# Mutations in a nanobody designed against ribosomal protein bS20

The target was bS20 from Spirochaetota, a protein of the small ribosomal subunit. The site was a largely helical surface, rich in lysine and arginine, that also exposed hydrophobic side chains.

Target sequence: MAIHKSVLKRERQTDVARLRNRIIKSKVHTAKLRLEQAIISKDKEDSYARLSTFMSEVDKSVKRGIFQRNKGARLKSRATKKVKIAFNEMLVK

Starting nanobody (VHH) sequence: QVQLVESGGGLVQAGGSLRLSCAASGFTSEIDIMAWYRQAPGKEREWVAAIIVRISLIKYADSVKGRFTISRDNAKNTVYLQMNSLKPEDTAVYYCYVDSDGDYWGQGTQVTVSA

Structure prediction before any mutation:
């Protein structure tokens, strides 16, 4: 039974998209872990630098359609809140 | 359905103690932050104490540090606030807060500290 070329092309394109999405999600996860490590180390400057990196990776994920815009905003808000709590800078919610 | 049920508020003399409880139920997503906030009459709601759950980091507002202790019972998804050496300026409605797939607030419990 011959497989249609358009089916094979769609399968390859789907596989590439799955791998790309996994890599981007992994970069977001890695940025989250590094932010948490900086918070645990009580390094304020590094924590804010890592927060900026995390927010950038979330924005890339939203731009590529991996996360919905509202999910991206929530992830960034949660990360910001955690850094502000860690360094006693949360004045108003 | 998500529920936050606070208890333990009341009237107490200055120097006294109270223990607040907040039972959290119905969460299907990871709980990220569990916290207590308070609001005195005519003032903005302010942060009191928090647990960043994933990294087990506990933090307090400067005004309560050394007097209040936040703790968590993981088995029951219950967060506590032990309030010692209470002052009249601690008088407020105390709110349980959970950050998960959204912002969730309890109804509040009144704490009144008389001189």

Residues are numbered sequentially along each chain, without an antibody numbering scheme. All structures and binding effects came from computation, and none was measured.

In the starting model, the binder's CDR1 lay against target Arg78, Lys81, Lys82 and Ile85. CDR2 reached from target Glu36, Ile39 and Ile40 to Ile85 and Ala86, while CDR3 faced target Arg74, Arg78 and Lys81. The starting design served as the initial running best.

## D32E

With D32E, the predicted hold of the binder on the target tightened. In CDR1, Asp32 had formed salt bridges with target Arg78 and Lys82. Glu32 bridged target Lys32 and Lys82 and packed against Arg78 and Lys82, so its extra methylene probably improved its reach among these basic side chains. Binder Glu44 also gained contact with target Val92. This mutant became the running best.

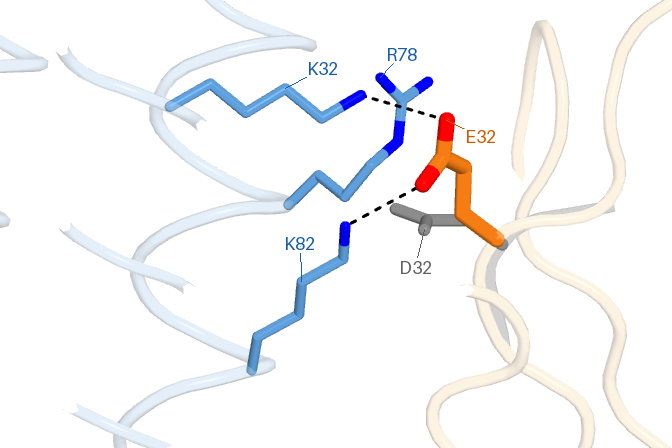
D32E, with the old side chain in gray, the new one in orange, and target Lys32, Arg78 and Lys82 in blue. Dashes in these pictures mark polar contacts in a single prediction; the text counts only contacts that most of the models share.

## I55M and G102F

As for I55M with G102F, the binder ended up binding worse in the prediction. Met55 in CDR2 covered target Glu36, Ile39 and Ile40, as isoleucine had. Phe102 in CDR3 rested on target Arg74, which glycine had only grazed. These contacts did not explain the decline, and neither mutation was isolated. Both were discarded.

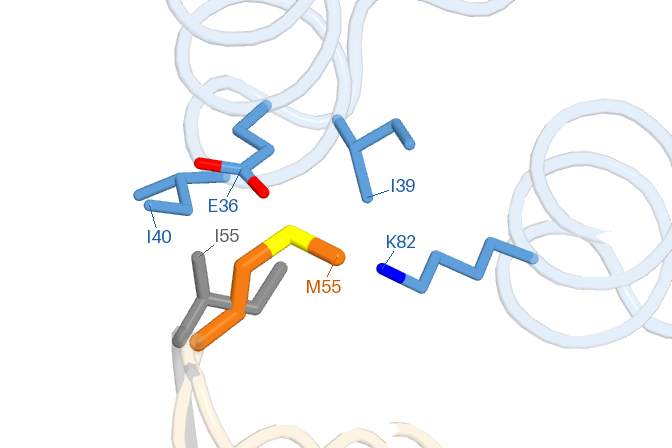
I55M beside target Glu36, Ile39, Ile40 and Lys82.

## E32M and R54N

E32M with R54N rendered the binder far less potent in predicted binding than the running best. Glu32 had paired with target Lys32 and Lys82, and Arg54 in CDR2 with target Glu36. The mutant could not be placed reliably, leaving its contacts unknown. Neutralizing two salt-bridging residues at once was a plausible cause, and the pair was dropped.

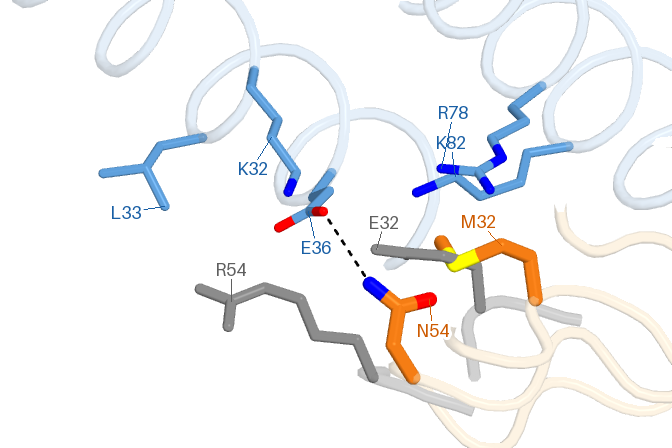
E32M and R54N with target Lys32, Leu33, Glu36, Arg78 and Lys82.

## Y97Q

With Y97Q, the modelled grip on the target strengthened. Gln97 in CDR3 kept the hydrogen bond that tyrosine had made to target Lys81. Framework Tyr37 now also bonded to that lysine, perhaps because the smaller neighbor left room, and binder Glu32 gained a salt bridge with target Arg78.

The gain came despite the loss of binder Asp99's salt bridge to target Arg78, binder Lys59's hydrogen bond to the target Ala86 backbone, and binder Glu44's contact with target Val92. The running best now carried D32E and Y97Q.

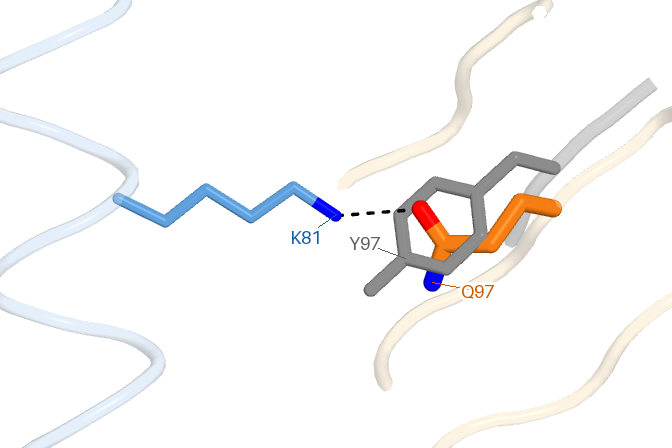
Y97Q beside target Lys81.

## I33V

As for I33V, the binder was predicted to bind worse. Ile33 in CDR1 had packed against target Lys81, Lys82 and Ile85, whereas valine reached only Lys82. Binder Glu32 also lost target Arg78, although the binder's Gly102 backbone gained a hydrogen bond to it. Isoleucine's particular shape apparently suited the surface formed by Ile85 and the lysines' aliphatic stems, and it was retained.

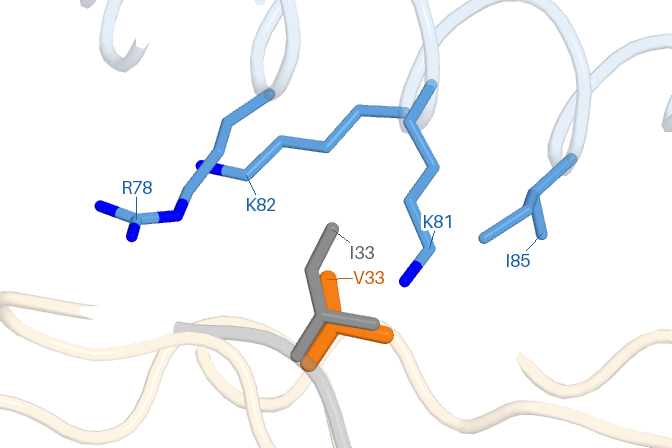
I33V with target Arg78, Lys81, Lys82 and Ile85.

## K59Y

K59Y left the binder less potent in computed binding than the running best. Tyr59 in CDR2 lay on target Ile85 and Ala86, as lysine had, and binder Leu57 gained contact with target Ile40. However, binder Ile33 and Ile52 both lost target Ile85, suggesting that the bulky ring disturbed the hydrophobic packing around it. Lys59 was kept.

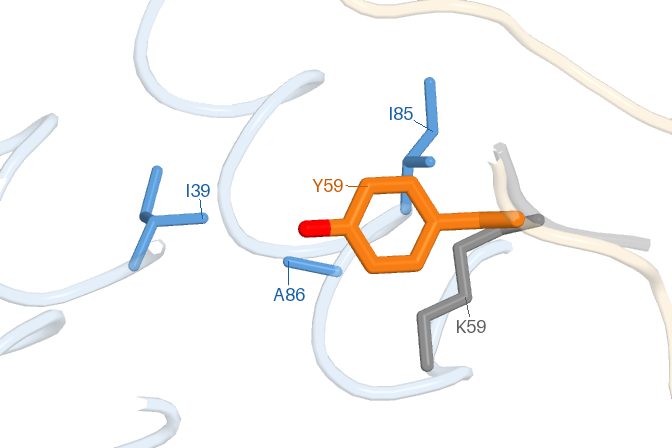
K59Y with target Ile39, Ile85 and Ala86.

## I33L and I52V

With I33L and I52V, the predicted hold loosened greatly. Leu33 kept target Lys81 but lost Lys82 and Ile85, while Val52 in CDR2 kept target Lys82 but also lost Ile85. Both replacements were hydrophobic, so poorer shape matching around Ile85 was the likely problem. Their separate shares were unresolved, and neither was carried forward.

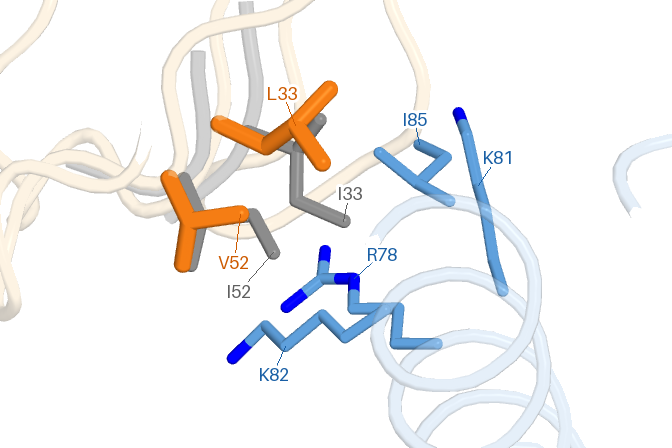
I33L and I52V with target Arg78, Lys81, Lys82 and Ile85.

## E32S and G102R

As for E32S with G102R, the binder ended up with much worse predicted binding. Glu32 had bridged target Lys32, Arg78 and Lys82, while Gly102 had lightly brushed target Arg74 and Arg78. No dependable model of the mutant complex emerged. Removing an acid and adding a base may both have been unfavorable against this positive surface. The running best stood.

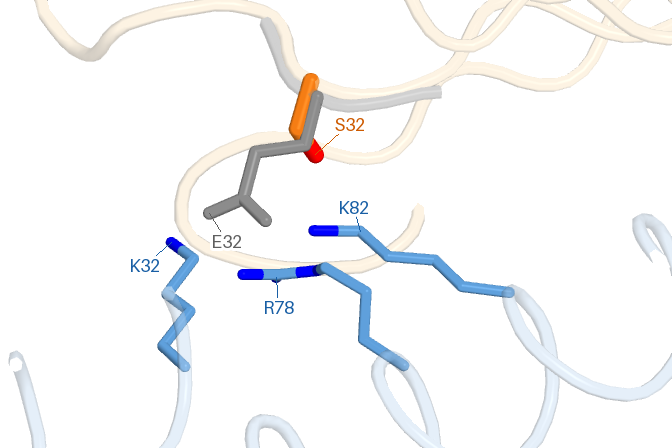
E32S, laid onto the earlier design's pose, with target Lys32, Arg78 and Lys82.

## I52V and D99E

I52V with D99E made the binder far less potent in modelled binding. Here Val52 preserved isoleucine's contacts with target Lys82 and Ile85. Glu99 in CDR3 kept aspartate's packing on target Arg78 and salt bridge with Lys81, and added packing on Lys81. Binder Glu32 stopped packing on target Arg78, but this hardly explained so large a decline. Both mutations were rejected.

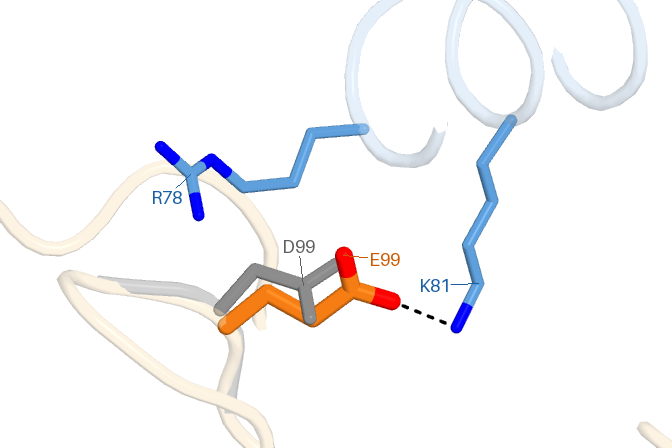
D99E beside target Arg78 and Lys81.

## R54N and D101H

With R54N and D101H, the computed hold on the target slackened. Asn54 replaced arginine's salt bridge to target Glu36 with a hydrogen bond, while removing a positive charge near target Lys32. His101 in CDR3 lost aspartate's backbone hydrogen bond to target Arg74 and only skimmed Arg78. Binder Tyr37 also released target Lys81. Any of these lost polar contacts could have contributed, and the mutant was set aside.

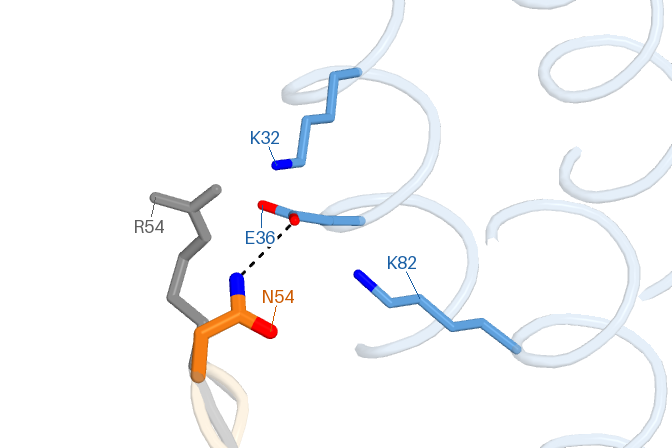
R54N with target Lys32, Glu36 and Lys82.

## D101L

As for D101L, the binder came out binding worse in the model. The backbone hydrogen bond to target Arg74 survived, so the contacts offered no direct explanation. An acidic side chain may have helped through general attraction to the basic surface, which leucine could not supply. The mutation was not kept.

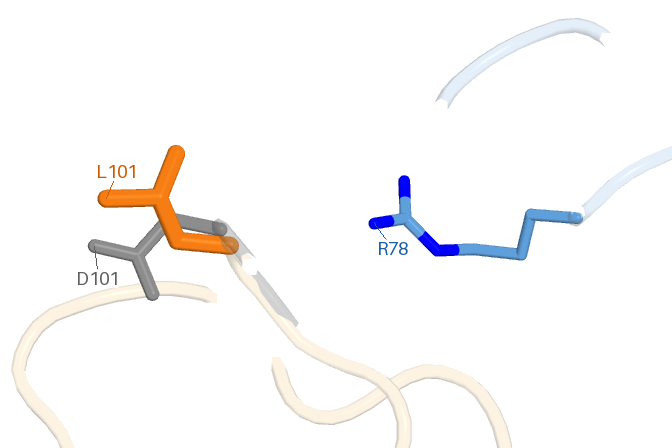
D101L near target Arg78.

## D99G

D99G rendered the binder far less potent in predicted binding. Asp99 had packed on target Arg78 and formed a salt bridge with Lys81, and the glycine mutant had no trustworthy binding orientation. Removing this side chain probably cost a closely fitted anchor and may have made CDR3 more flexible. Asp99 stayed.

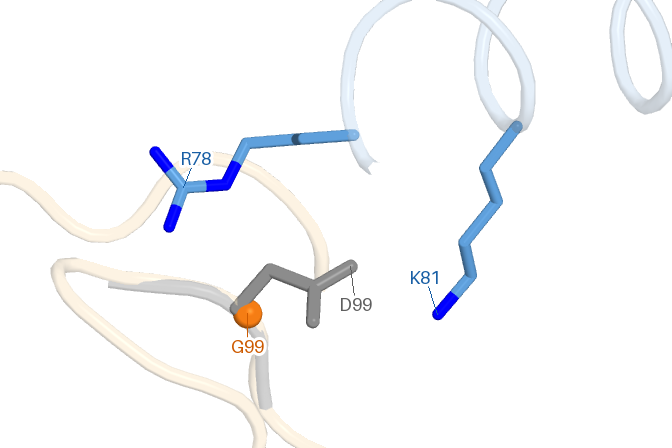
D99G, laid onto the earlier design's pose, with target Arg78 and Lys81.

## R54D

With R54D, the predicted hold weakened. Arginine had paired with target Glu36 despite lying near target Lys32. Aspartate found a salt bridge with target Lys82 but placed its negative charge beside Glu36, and binder Glu46 lost contact with target Val92. The local pairing with Glu36 seemed to matter more than the site's overall positive charge, and Arg54 remained.

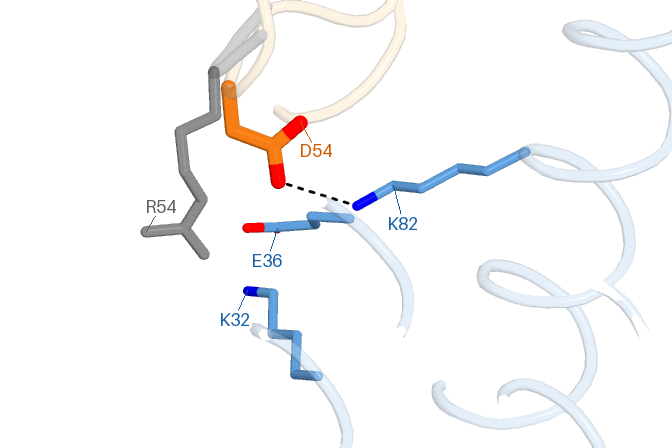
R54D with target Lys32, Glu36 and Lys82.

## S100A

As for S100A, the binder was expected to bind about as well as before. Both residues at this CDR3 position bonded to target Arg78 through their backbone, which probably made the serine hydroxyl dispensable. The running best kept serine.

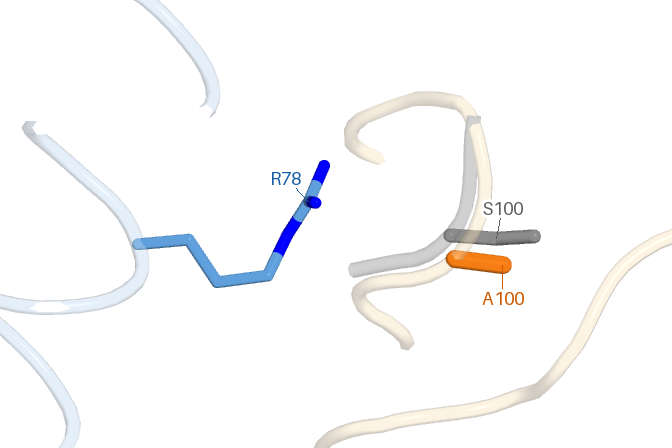
S100A beside target Arg78.

## I33R

I33R left the binder far less potent in computed binding, and the mutant's placement was too uncertain to assign contacts. Ile33 had fitted against target Lys81, Lys82 and Ile85. Arginine would probably match that surface poorly and bring a positive charge next to the lysines. It was rejected.

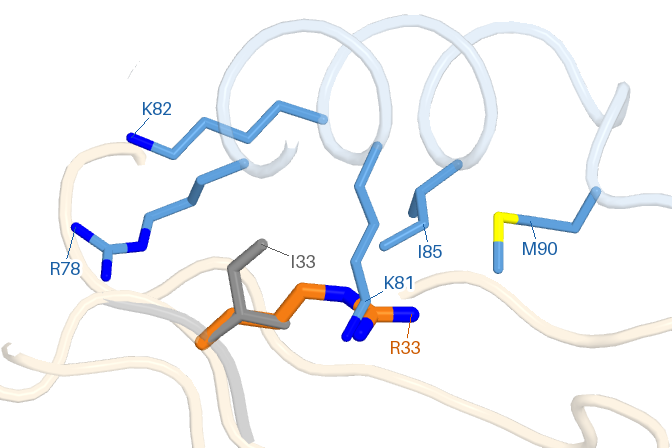
I33R, laid onto the earlier design's pose, with target Arg78, Lys81, Lys82, Ile85 and Met90.

## I33M

With I33M, the modelled hold loosened sharply. Methionine still touched target Lys81, Lys82 and Ile85, but binder Ile52 lost target Ile85, and binder Glu32 and Glu46 lost packing on target Arg78 and Val92, respectively. New hydrogen bonds involving binder Lys59 and Gly102 did not compensate. The flexible, unbranched chain may have supported its neighbors less well than isoleucine, which was again retained.

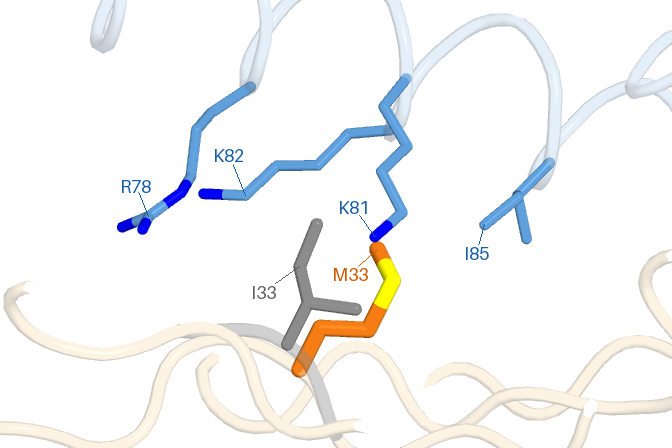
I33M with target Arg78, Lys81, Lys82 and Ile85.

## D101E and G102Y

As for D101E with G102Y, the binder ended up binding better in the prediction. Glu101 kept the backbone hydrogen bond to target Arg74 and added a salt bridge with it. Tyr102 packed on the same arginine, which glycine had scarcely reached. A longer acid and an aromatic ring both suit an arginine partner, but neither could be credited alone. Both were carried forward.

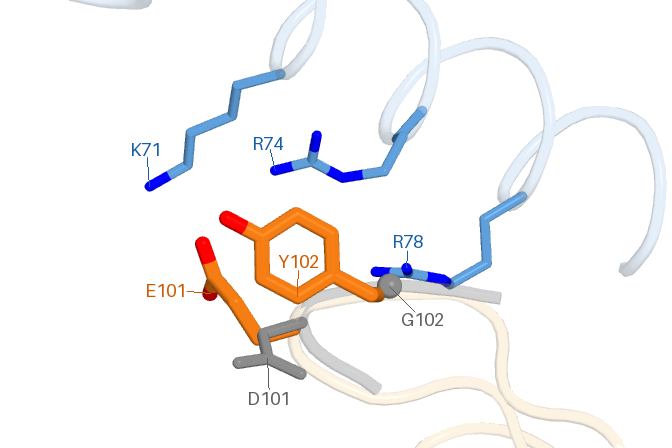
D101E and G102Y with target Lys71, Arg74 and Arg78.

## Final design

The best design overall combined D32E, Y97Q, D101E and G102Y. It was predicted to bind far better than the starting nanobody, and its interface was modelled with confidence.

Final sequence: QVQLVESGGGLVQAGGSLRLSCAASGFTSEIEIMAWYRQAPGKEREWVAAIIVRISLIKYADSVKGRFTISRDNAKNTVYLQMNSLKPEDTAVYYCQVDSEYDYWGQGTQVTVSA

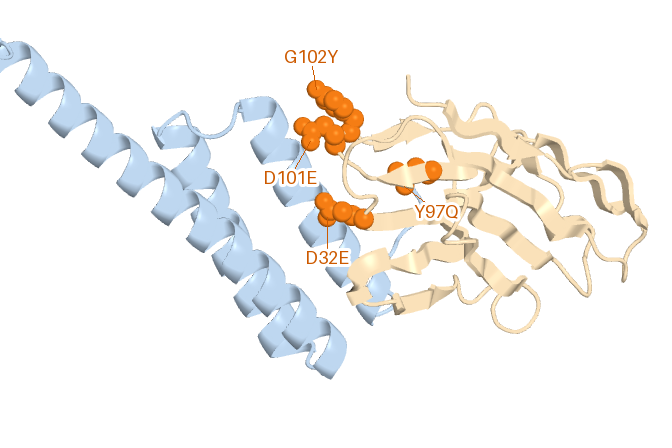
The final complex, with the target in pale blue, the binder in pale orange, and side chains that differ from the start as orange spheres.

## What this target wants from a binder

The predictions favored acidic residues along the target's basic surface: binder Glu32 against target Lys32, Arg78 and Lys82, and binder Asp99 against target Lys81. Glutamine at binder position 97 was preferred to tyrosine, sharing target Lys81 with binder Tyr37. At target Arg74, binder Glu101 and Tyr102 were favored as a pair, while binder position 100 accepted serine or alanine.

They also favored closely fitted packing on target Ile85. Binder Ile33 outperformed every replacement tried, and Ile52 and Lys59 completed this cluster. Binder Ile55 covered target Ile39 and Ile40, and target Glu36 was best met by the positive charge of binder Arg54.

The predictions argued against reshaping binder position 33, placing tyrosine at 59 or an acid at 54, and removing the acids at 99 or 101. Mutants that lost the acid at 32 or carried valine at 52 also fared much worse, although each contained another mutation.